# An antibody Fv against the ANKHD1 KH domain

The binder covers a mostly helical surface, with both charged and hydrophobic side chains, on the KH domain of human Ankyrin repeat and KH domain-containing protein 1 (ANKHD1).

Target sequence: RRSKKLSVPASVVSRIMGRGGCNITAIQDVTGAHIDVDKQKDKNGERMITIRGGTESTRYAVQLI

Starting Fv: VH: EVQLVESGGGLIQPGGSLRLSCSASEFDFSKSDFTWVRQAPGKGLEWVSIIIGSDITDYADSVKGRFSISRDDSRNTLYLQMNSLRAEDTAVYYCARVEFTSRGGKQSARFDIWGQGTMVTVSS VL: QSALTQPPSASGSPGQSVTISCTGTRSDGVRYTRVSWYQQHPGKAPKLIISEDSKRPSGVPARFSGSKSGNRASLTVSGLQTEDEADYYCSSRPVFGLAIVFGTGTKVTVL

Predicted complex (target, then binder):
């Protein structure tokens, strides 16, 4: 099992999430990966996205984001 | 009963454009993913395009750059904008709801609701 | 240009069994997801009959069964009835892609 972490600018999080999180949900359904988006900004104004799953599932999930 | 109903087909000259619509009823459109599938007369099924989530899309190579899939959740409607139409685009166009599953670490996709289809004829 | 090859036709008498294969044709090592199967009567939309290689949706008769071994999926229609005369398509996608693929299609004739 792998865990991948991405930091993204808070300003783009809503586009990545989609309305009601629909993009994250769809990516999880398609890839089998689990995706968690931190609600809090870090010290640089970015939000952490954590992707867990098999090596290939997590790579594909990153690609769809 | 859950339904998908396509509309917008017709006769068009090569180089023309059409927009197909697919109206949904009696299920939550906003939580669903969708695909377009076409079938030329006497031929098999050919995948055209897919939309997952609000804006994650992909297209068959034969239509890339000419067709555009979109959705309007407030109207429960899926669209296929078809530009630069060719005779080879002549087909019945179906919309379908896509469901993905990930059981036992294995992924799958299925199309559990289909519309009746709308005919597009591209002819001089 | 389909990556999933099916026999063009298959036939059987009422009460017999017919098995349809669905085989990947790409040699580049591309893995496919679990297969779904669709029945299409003339002039009608396709109807889902098998998902996840072998699962029957509610309302699909038990005489329809599916299996997969390696890169070969199979649909079996046992106890063949006249209404089973239709075209049958398998479908899958590359595990790391959204591009859906349908099989080449099989016309089943009931004799």
């Amino acid at each position: 099992r792998r865990s991948k972490k991405l930091s993204v600018p808070a300003s783009v999080v809503s586009r990545i999430m989609g309305r009601g999180g629909c993009n994250i949900t769809a990516i999880q359904d398609v890839t089998g990966a689990h995706i968690d988006v931190d609600k809090q900004k870090d010290k640089n104004g970015e939000r952490m996205i954590t992707i867990r799953g098999g090596t290939e599932s997590t790579r594909y999930a990153v690609q769809l984001i | 009963e859950v339904q998908l109903v396509e509309s917008g087909g017709g006769l068009i000259q090569p180089g023309g454009s059409l927009r197909l619509s697919c109206s949904a009823s009696e299920f939550d459109f906003s939580k669903s993913d969708f695909t377009w599938v076409r079938q030329a007369p006497g031929k098999g099924l050919e995948w055209v395009s897919i939309i997952i989530g609000s804006d994650i899309t992909d297209y068959a190579d034969s239509v890339k750059g000419r067709f555009s899939i979109s959705r309007d959740d407030s109207r429960n409607t899926l669209y296929l904008q078809m530009n630069s139409l060719r005779a080879e685009d002549t087909a019945v166009y179906y919309c379908a709801r896509v469901e993905f599953t990930s059981r036992g670490g294995k992924q799958s996709a299925r199309f559990d609701i289909w519309g009746q289809g709308t005919m597009v004829t591209v002819s001089s | 240009q389909s990556a999933l090859t099916q026999p063009p036709s298959a036939s059987g008498s009422p009460g017999q069994s017919v098995t349809i294969s669905c085989t990947g044709t790409r040699s580049d090592g591309v893995r496919y997801t679990r297969v779904s199967w669709y029945q299409q009567h003339p002039g009608k939309a396709p109807k889902l009959i098998i998902s996840e290689d072998s699962k029957r949706p509610s309302g699909v008769p038990a005489r329809f069964s599916g299996s997969k071994s390696g890169n070969r999926a199979s649909l079996t229609v046992s106890g063949l009835q006249t209404e089973d005369e239709a075209d049958y398509y398998c479908s899958s996608r590359p595990v790391f892609g959204l591009a859906i693929v349908f099989g080449t299609g099989t016309k089943v004739t009931v004799l």

Binder residues carry H: (heavy chain) or L: (light chain), and target residues have no prefix. Numbering is sequential along each chain. All structures and outcomes come from computer prediction and scoring of the interface, not from measurement.

In the starting model, CDR-H2 lies against N23, A26 and I27, and CDR-H3 against D29, V30 and T31, while the light chain reaches V30, E56 and Y60. Each mutant is made from and compared with the parent, the best design so far.

## CDR-L3 and the surface around Y60

H:D33N/L:G97S scores above the starting design and becomes the parent. Position H:33 only grazes A26, with or without its negative charge. L:S97 gives up the backbone hydrogen bond that the glycine makes to Y60, while neighbouring L:F96 gains packing against S57. These small shifts do not clearly explain the gain, and neither edit can be credited alone.

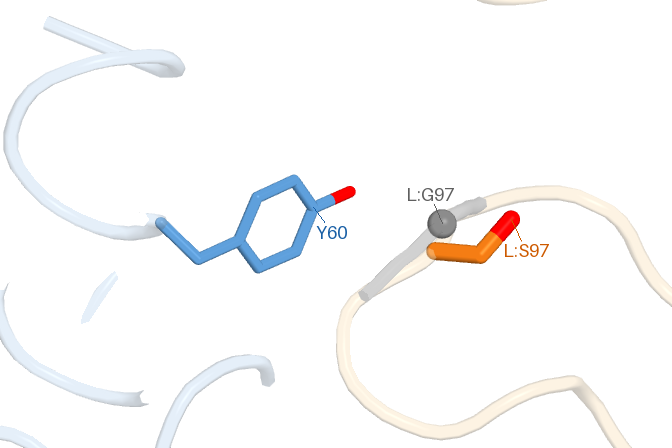
L:G97S beside Y60, with the old side chain in gray, the new one in orange and the target in blue. Throughout, dashed lines are the polar contacts of just the one model drawn; the text counts only contacts that most of the models share.

H:F100L/L:F96H scores level with the parent and is not kept. Leucine at H:100 covers D29 and V30 as phenylalanine does. L:H96 trades packing on S57 and Y60 for a hydrogen bond to E56. Elsewhere, H:I52 meets V30, H:S102 meets D29 and the L:S97 backbone bonds to Y60, so gains may offset losses.

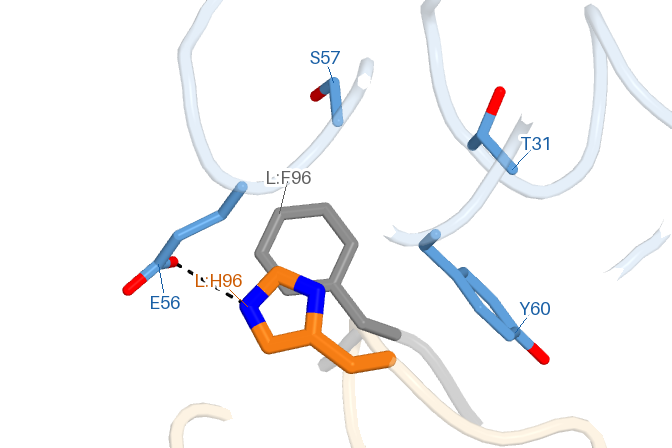
L:F96H with target residues T31, E56, S57 and Y60.

## The heavy chain around C22, N23 and A26

H:G53R/H:S54Y/L:R31S scores far below the parent. Before the edits, H:G53 lies just against C22, N23 and A26, H:S54 hydrogen-bonds to N23, and L:R31 has no stable partner. The mutant cannot be placed reliably on the target, possibly because the large new side chains crowd this close-fitting turn of CDR-H2.

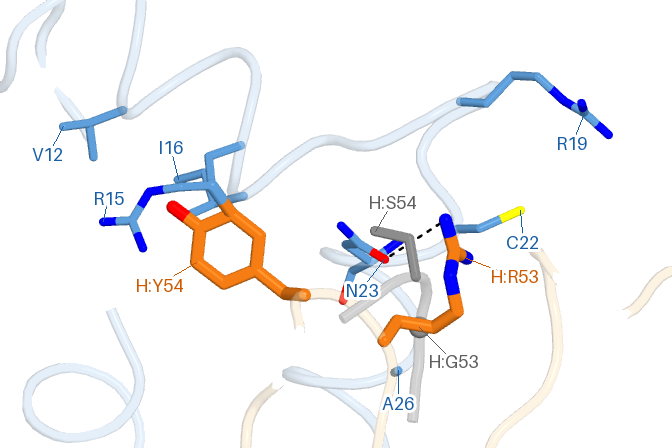
H:G53R/H:S54Y with nearby target residues, including R15, R19, C22, N23 and A26.

H:G53N/H:F100V also falls far below the parent. With no dependable model of the complex, its contacts are unknown. Even asparagine may be too large for the glycine's place, or valine may be too short to cover D29 and V30.

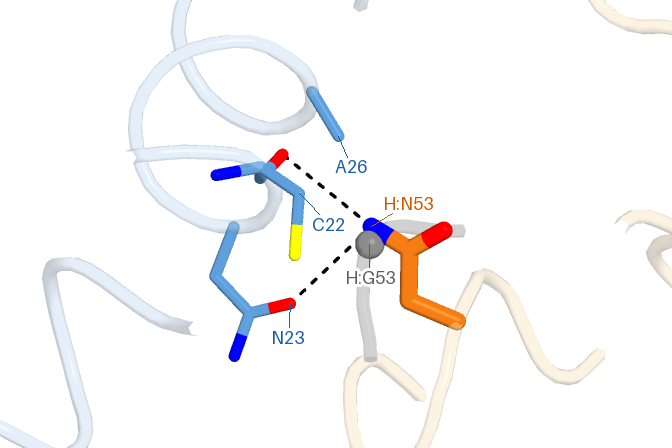
H:G53N beside C22, N23 and A26.

With H:N33W/H:S102L the score is about the same, and the parent stays. Tryptophan packs against C22 and A26, where asparagine only skims A26. H:L102 keeps the serine's faint contact with G32 but not the one with D29. The added packing brings no net benefit in this pair.

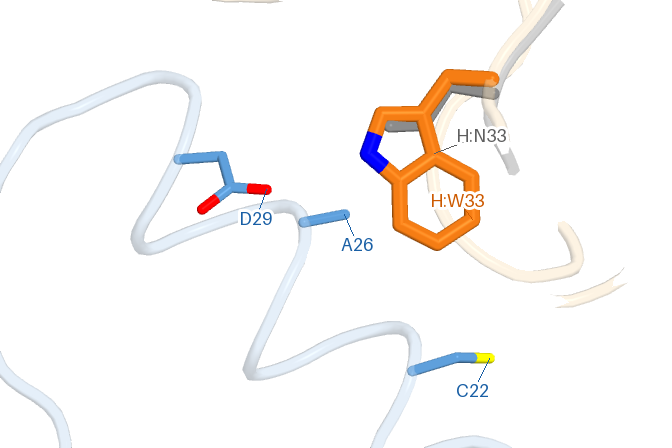
H:N33W with C22, A26 and D29.

H:G53Y/L:R93V scores far below the parent. It puts a ring in the glycine's place near C22, N23 and A26, and removes the arginine that hydrogen-bonds to the V30 backbone. Either change could be why the prediction finds no convincing arrangement for the complex.

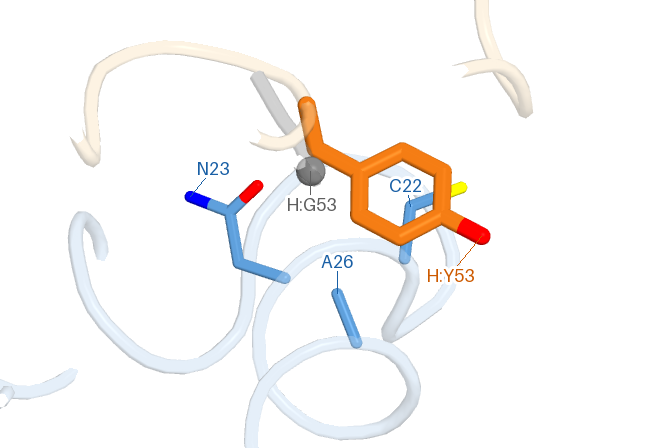
H:G53Y next to C22, N23 and A26.

The mutant H:S54H/H:I56T/H:F100H likewise lands far below the parent. H:H54 loses the serine's hydrogen bonds to N23, and H:D55 loses its bond to the same residue. The smaller, more polar H:T56 only brushes N23 and L64, where isoleucine rests against N23 and I27. H:H100 still covers D29 and V30, so the disruption around N23 is the likelier cause.

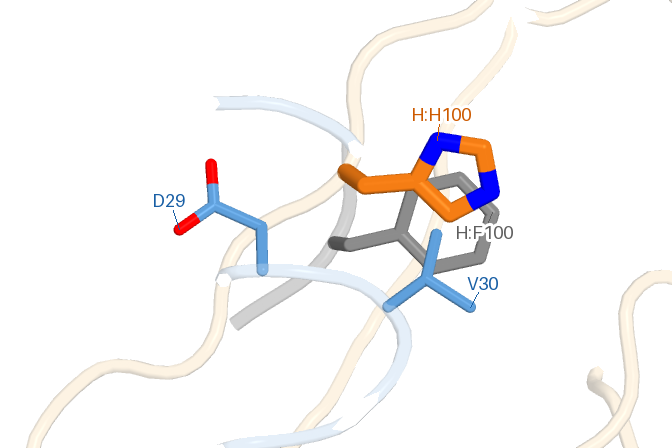
H:F100H against D29 and V30.

H:S54L/L:R31N scores on a par with the parent and is set aside. Leucine cannot make the serine's side-chain hydrogen bond, but it keeps the backbone bond to N23 and adds packing against G18, R19 and C22, which may compensate. Neither residue at L:31 holds a lasting contact here.

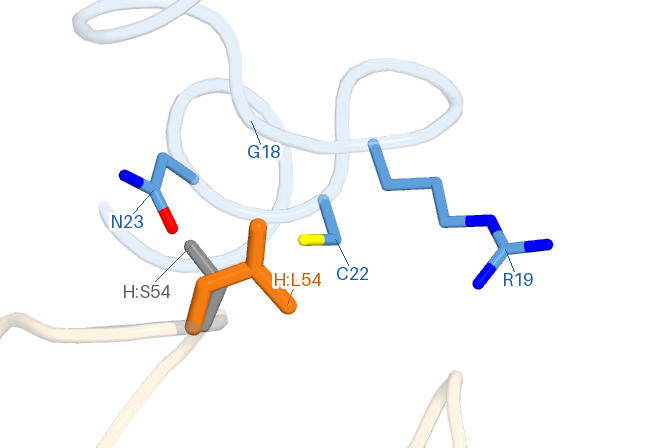
H:S54L among G18, R19, C22 and N23.

## CDR-H3 at D29 and the surrounding loops

H:F100H/H:T101R scores above the parent, and both edits carry forward. Histidine lies on D29 and V30 just as phenylalanine does, and H:101 stays in marginal contact with D29. A polar ring and a nearby positive charge plausibly suit this acidic spot, although no new salt bridge appears and the two effects cannot be separated. The result also suggests that H:F100H is not what pulls down H:S54H/H:I56T/H:F100H.

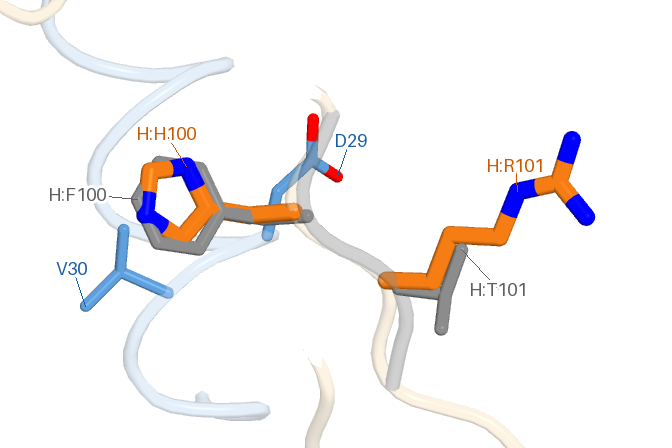
H:F100H/H:T101R beside D29 and V30.

H:I52L/H:S54T/H:S102A scores above that parent and replaces it. H:L52 keeps the packing on A26, and H:T54, which retains a hydroxyl, preserves the backbone and side-chain bonds to N23. Where H:S102 only skims Q28, D29 and G32, H:A102 forms a backbone-to-backbone hydrogen bond with D29. H:Q107 also regains its starting bond to the T31 backbone. Better seating of CDR-H3 is a reasonable reading, though any of the edits may contribute.

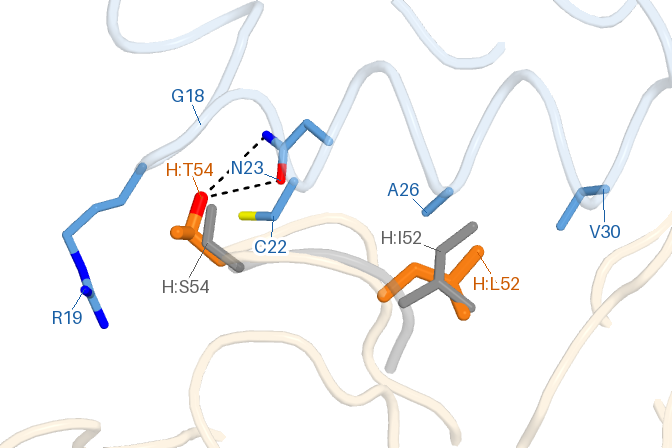
H:I52L/H:S54T with G18, R19, C22, N23, A26 and V30.

H:E99I/L:R34G/L:A99R leaves the score essentially unchanged and is not adopted. None of these positions engages the target consistently, before or after, which may be why such different side chains are tolerated. The bond from H:Q107 to T31 disappears at no evident cost.

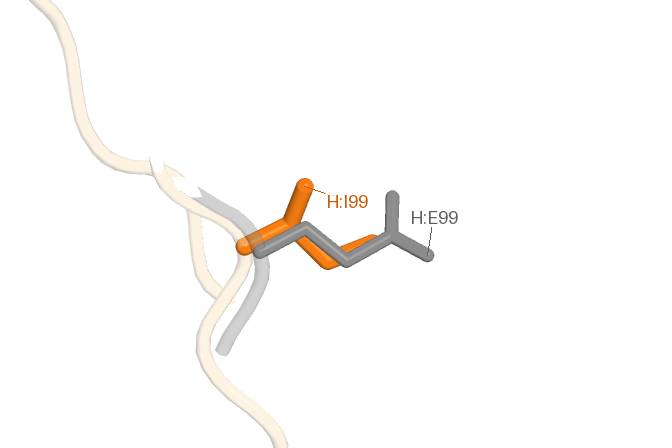
H:E99I, with no target residue near enough to draw.

The related H:E99I/H:R103T/L:R34G also scores level, so the parent stands. Again the edited residues have no stable target contacts in either form, and again H:Q107 lets go of T31, suggesting that this bond is dispensable.

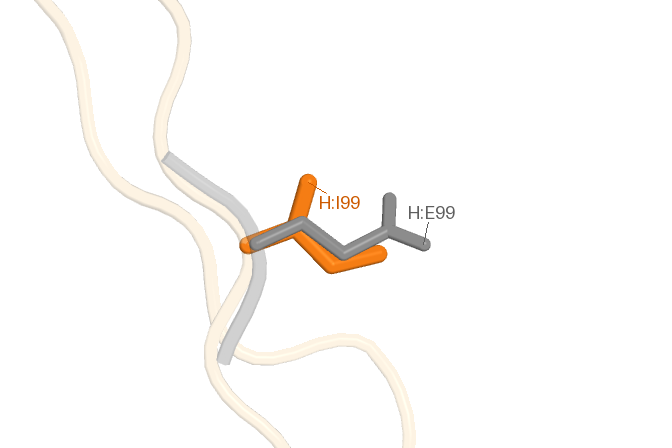
H:E99I in this mutant, with no target residue within drawing range.

H:H100L/H:R101V scores below the parent. Leucine still covers D29 and V30 and even reaches A26, but valine loses the arginine's slight contact with D29, and L:L98 comes away from L64. Since leucine at H:100 is tolerated in an earlier mutant, the cost may lie in losing the positive charge near D29, or in making both positions hydrophobic.

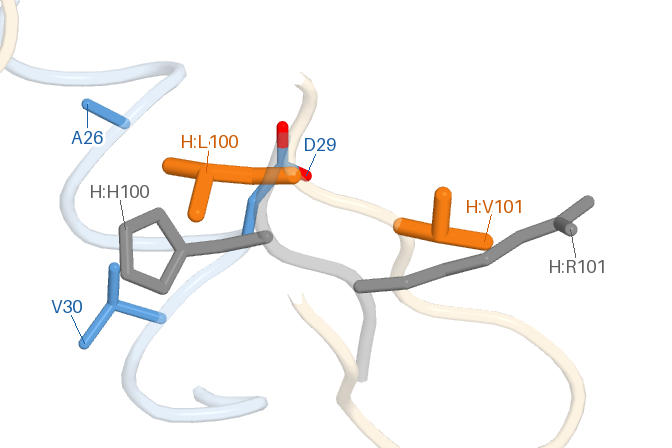
H:H100L/H:R101V with A26, D29 and V30.

H:R103T/L:A99R scores about even with the parent and is not retained. One arginine leaves CDR-H3 and another enters CDR-L3, at positions that make no persistent contact with the target either way.

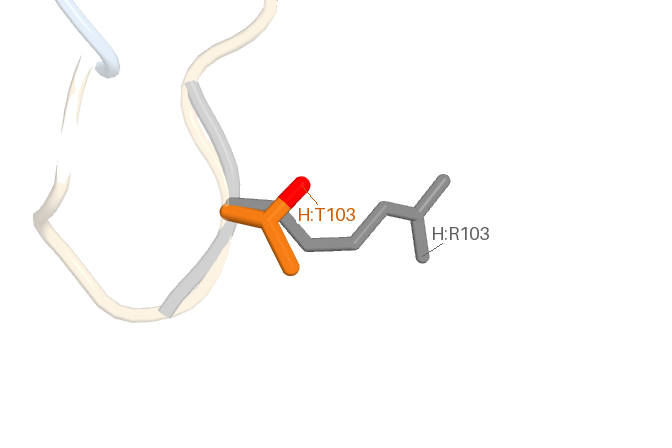
H:R103T, with no target residue close enough to show.

## The flanks near N23 and E56

H:G53Y/L:R31D scores far below the parent. In this parent L:R31 forms a salt bridge with E56, which aspartate would be expected to repel, and H:G53 still sits beside C22, N23 and A26. No trustworthy complex is predicted. The same holds for every mutant that replaces H:G53, whatever the accompanying edits, which points to a need for glycine's small size or backbone flexibility.

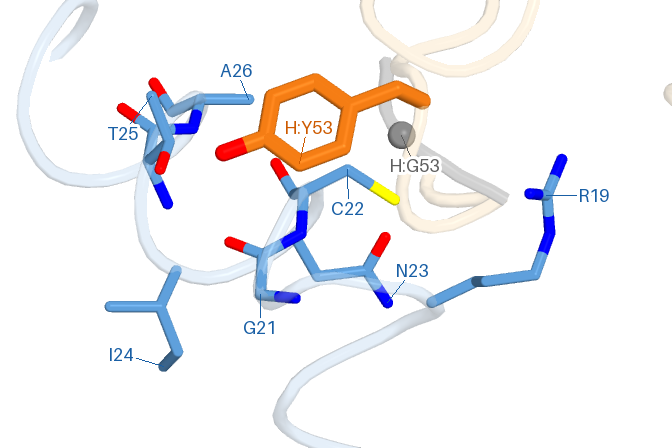
H:G53Y laid onto the parent's pose, with R19 and the stretch from G21 to A26.

For H:N33M/H:I56Y/L:F96L, the score drops far below the parent's. H:M33 packs against A26 more fully than asparagine, H:Y56 keeps N23 and I27 while adding L64 and a hydrogen bond to R15, and L:L96 retains E56 and Y60. Packing also appears between H:L52 and V30, H:D55 and R15, and H:Q107 and T31. L:L98 loses L64, perhaps displaced by the tyrosine, but the contacts do not explain so large a drop.

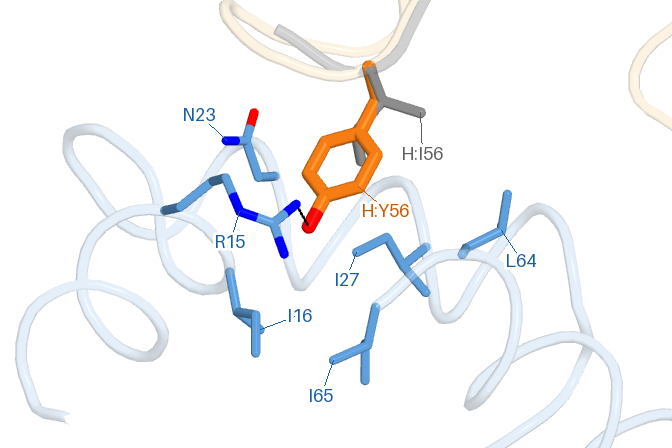
H:I56Y with R15, I16, N23, I27, L64 and I65.

H:R103T/L:V35A roughly matches the parent's score and is not carried forward. Neither position has a regular partner on the target before or after, in keeping with the other neutral mutants containing H:R103T.

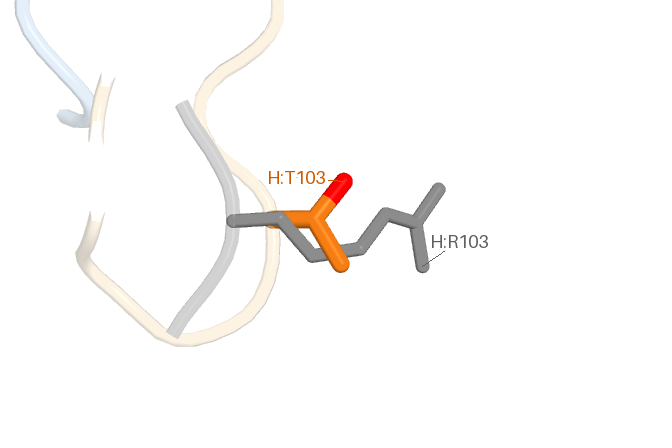
H:R103T in this mutant, too far from the target for any of its residues to be drawn.

H:R101Y/L:F96G comes in far below the parent. Without its ring, L:96 goes from packing against E56 and Y60 to merely grazing Y60. H:Y101 stays at the edge of D29 but carries no positive charge. H:H100 also loses V30, and H:Q107 its bond to T31. Both edits may contribute, as contacts are lost from both chains.

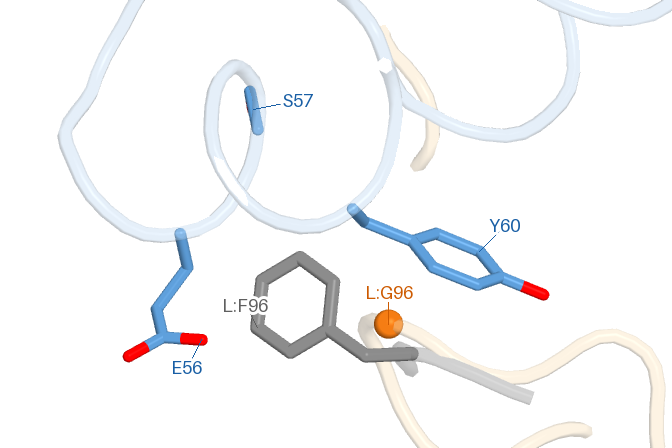
L:F96G beside E56, S57 and Y60.

## The whole interface

The best design carries H:D33N/H:I52L/H:S54T/H:F100H/H:T101R/H:S102A/L:G97S. It scores far above the starting design, and its interface is predicted with confidence.

Final Fv: VH: EVQLVESGGGLIQPGGSLRLSCSASEFDFSKSNFTWVRQAPGKGLEWVSIILGTDITDYADSVKGRFSISRDDSRNTLYLQMNSLRAEDTAVYYCARVEHRARGGKQSARFDIWGQGTMVTVSS VL: QSALTQPPSASGSPGQSVTISCTGTRSDGVRYTRVSWYQQHPGKAPKLIISEDSKRPSGVPARFSGSKSGNRASLTVSGLQTEDEADYYCSSRPVFSLAIVFGTGTKVTVL

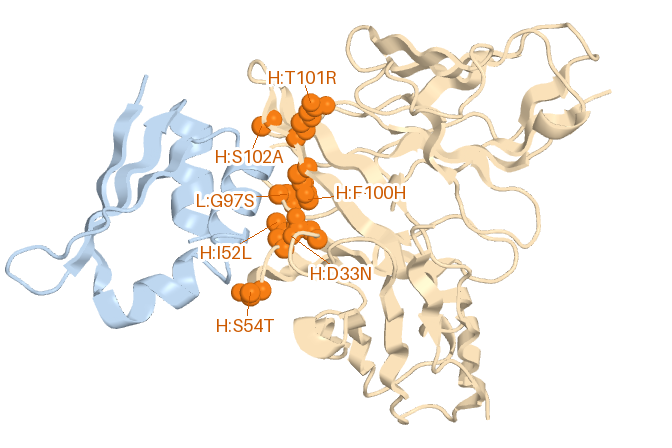
The final complex, with the target in pale blue, the binder in pale orange and the side chains that differ from the start as orange spheres.

Around N23, the predictions favor a close-fitting CDR-H2. That means glycine at H:53, hydrogen bonds to N23 from H:T54 and H:D55, and aliphatic side chains at H:52 and H:56 to cover A26 and I27. Serine also serves at H:54, and leucine, which keeps the backbone bond, appears tolerated. In the final model, H:D55 and the framework residue H:D73 form salt bridges with R15 and R19, respectively.

Around D29 and V30, they favor histidine at H:100 together with arginine at H:101, and alanine at H:102 with its backbone bonded to that of D29. The light chain completes the modelled site: L:R93 bonds to the V30 backbone, L:F96 lays a ring over E56 and Y60, and L:L98 covers V30 and L64 while its backbone bonds to Y60. L:R31 pairs with E56, though not in every parent.

The predictions argue against replacing H:G53, losing the hydrogen bonds to N23, making both H:100 and H:101 hydrophobic, or removing the side chain at L:96. Threonine and tyrosine at H:56 each occur in a mutant that scores far below its parent. Edits at H:99, H:103, L:34, L:35 and L:99 make little difference, and extra contacts alone do not ensure better predicted binding. Because every mutant combines edits, these preferences for single positions remain inferences.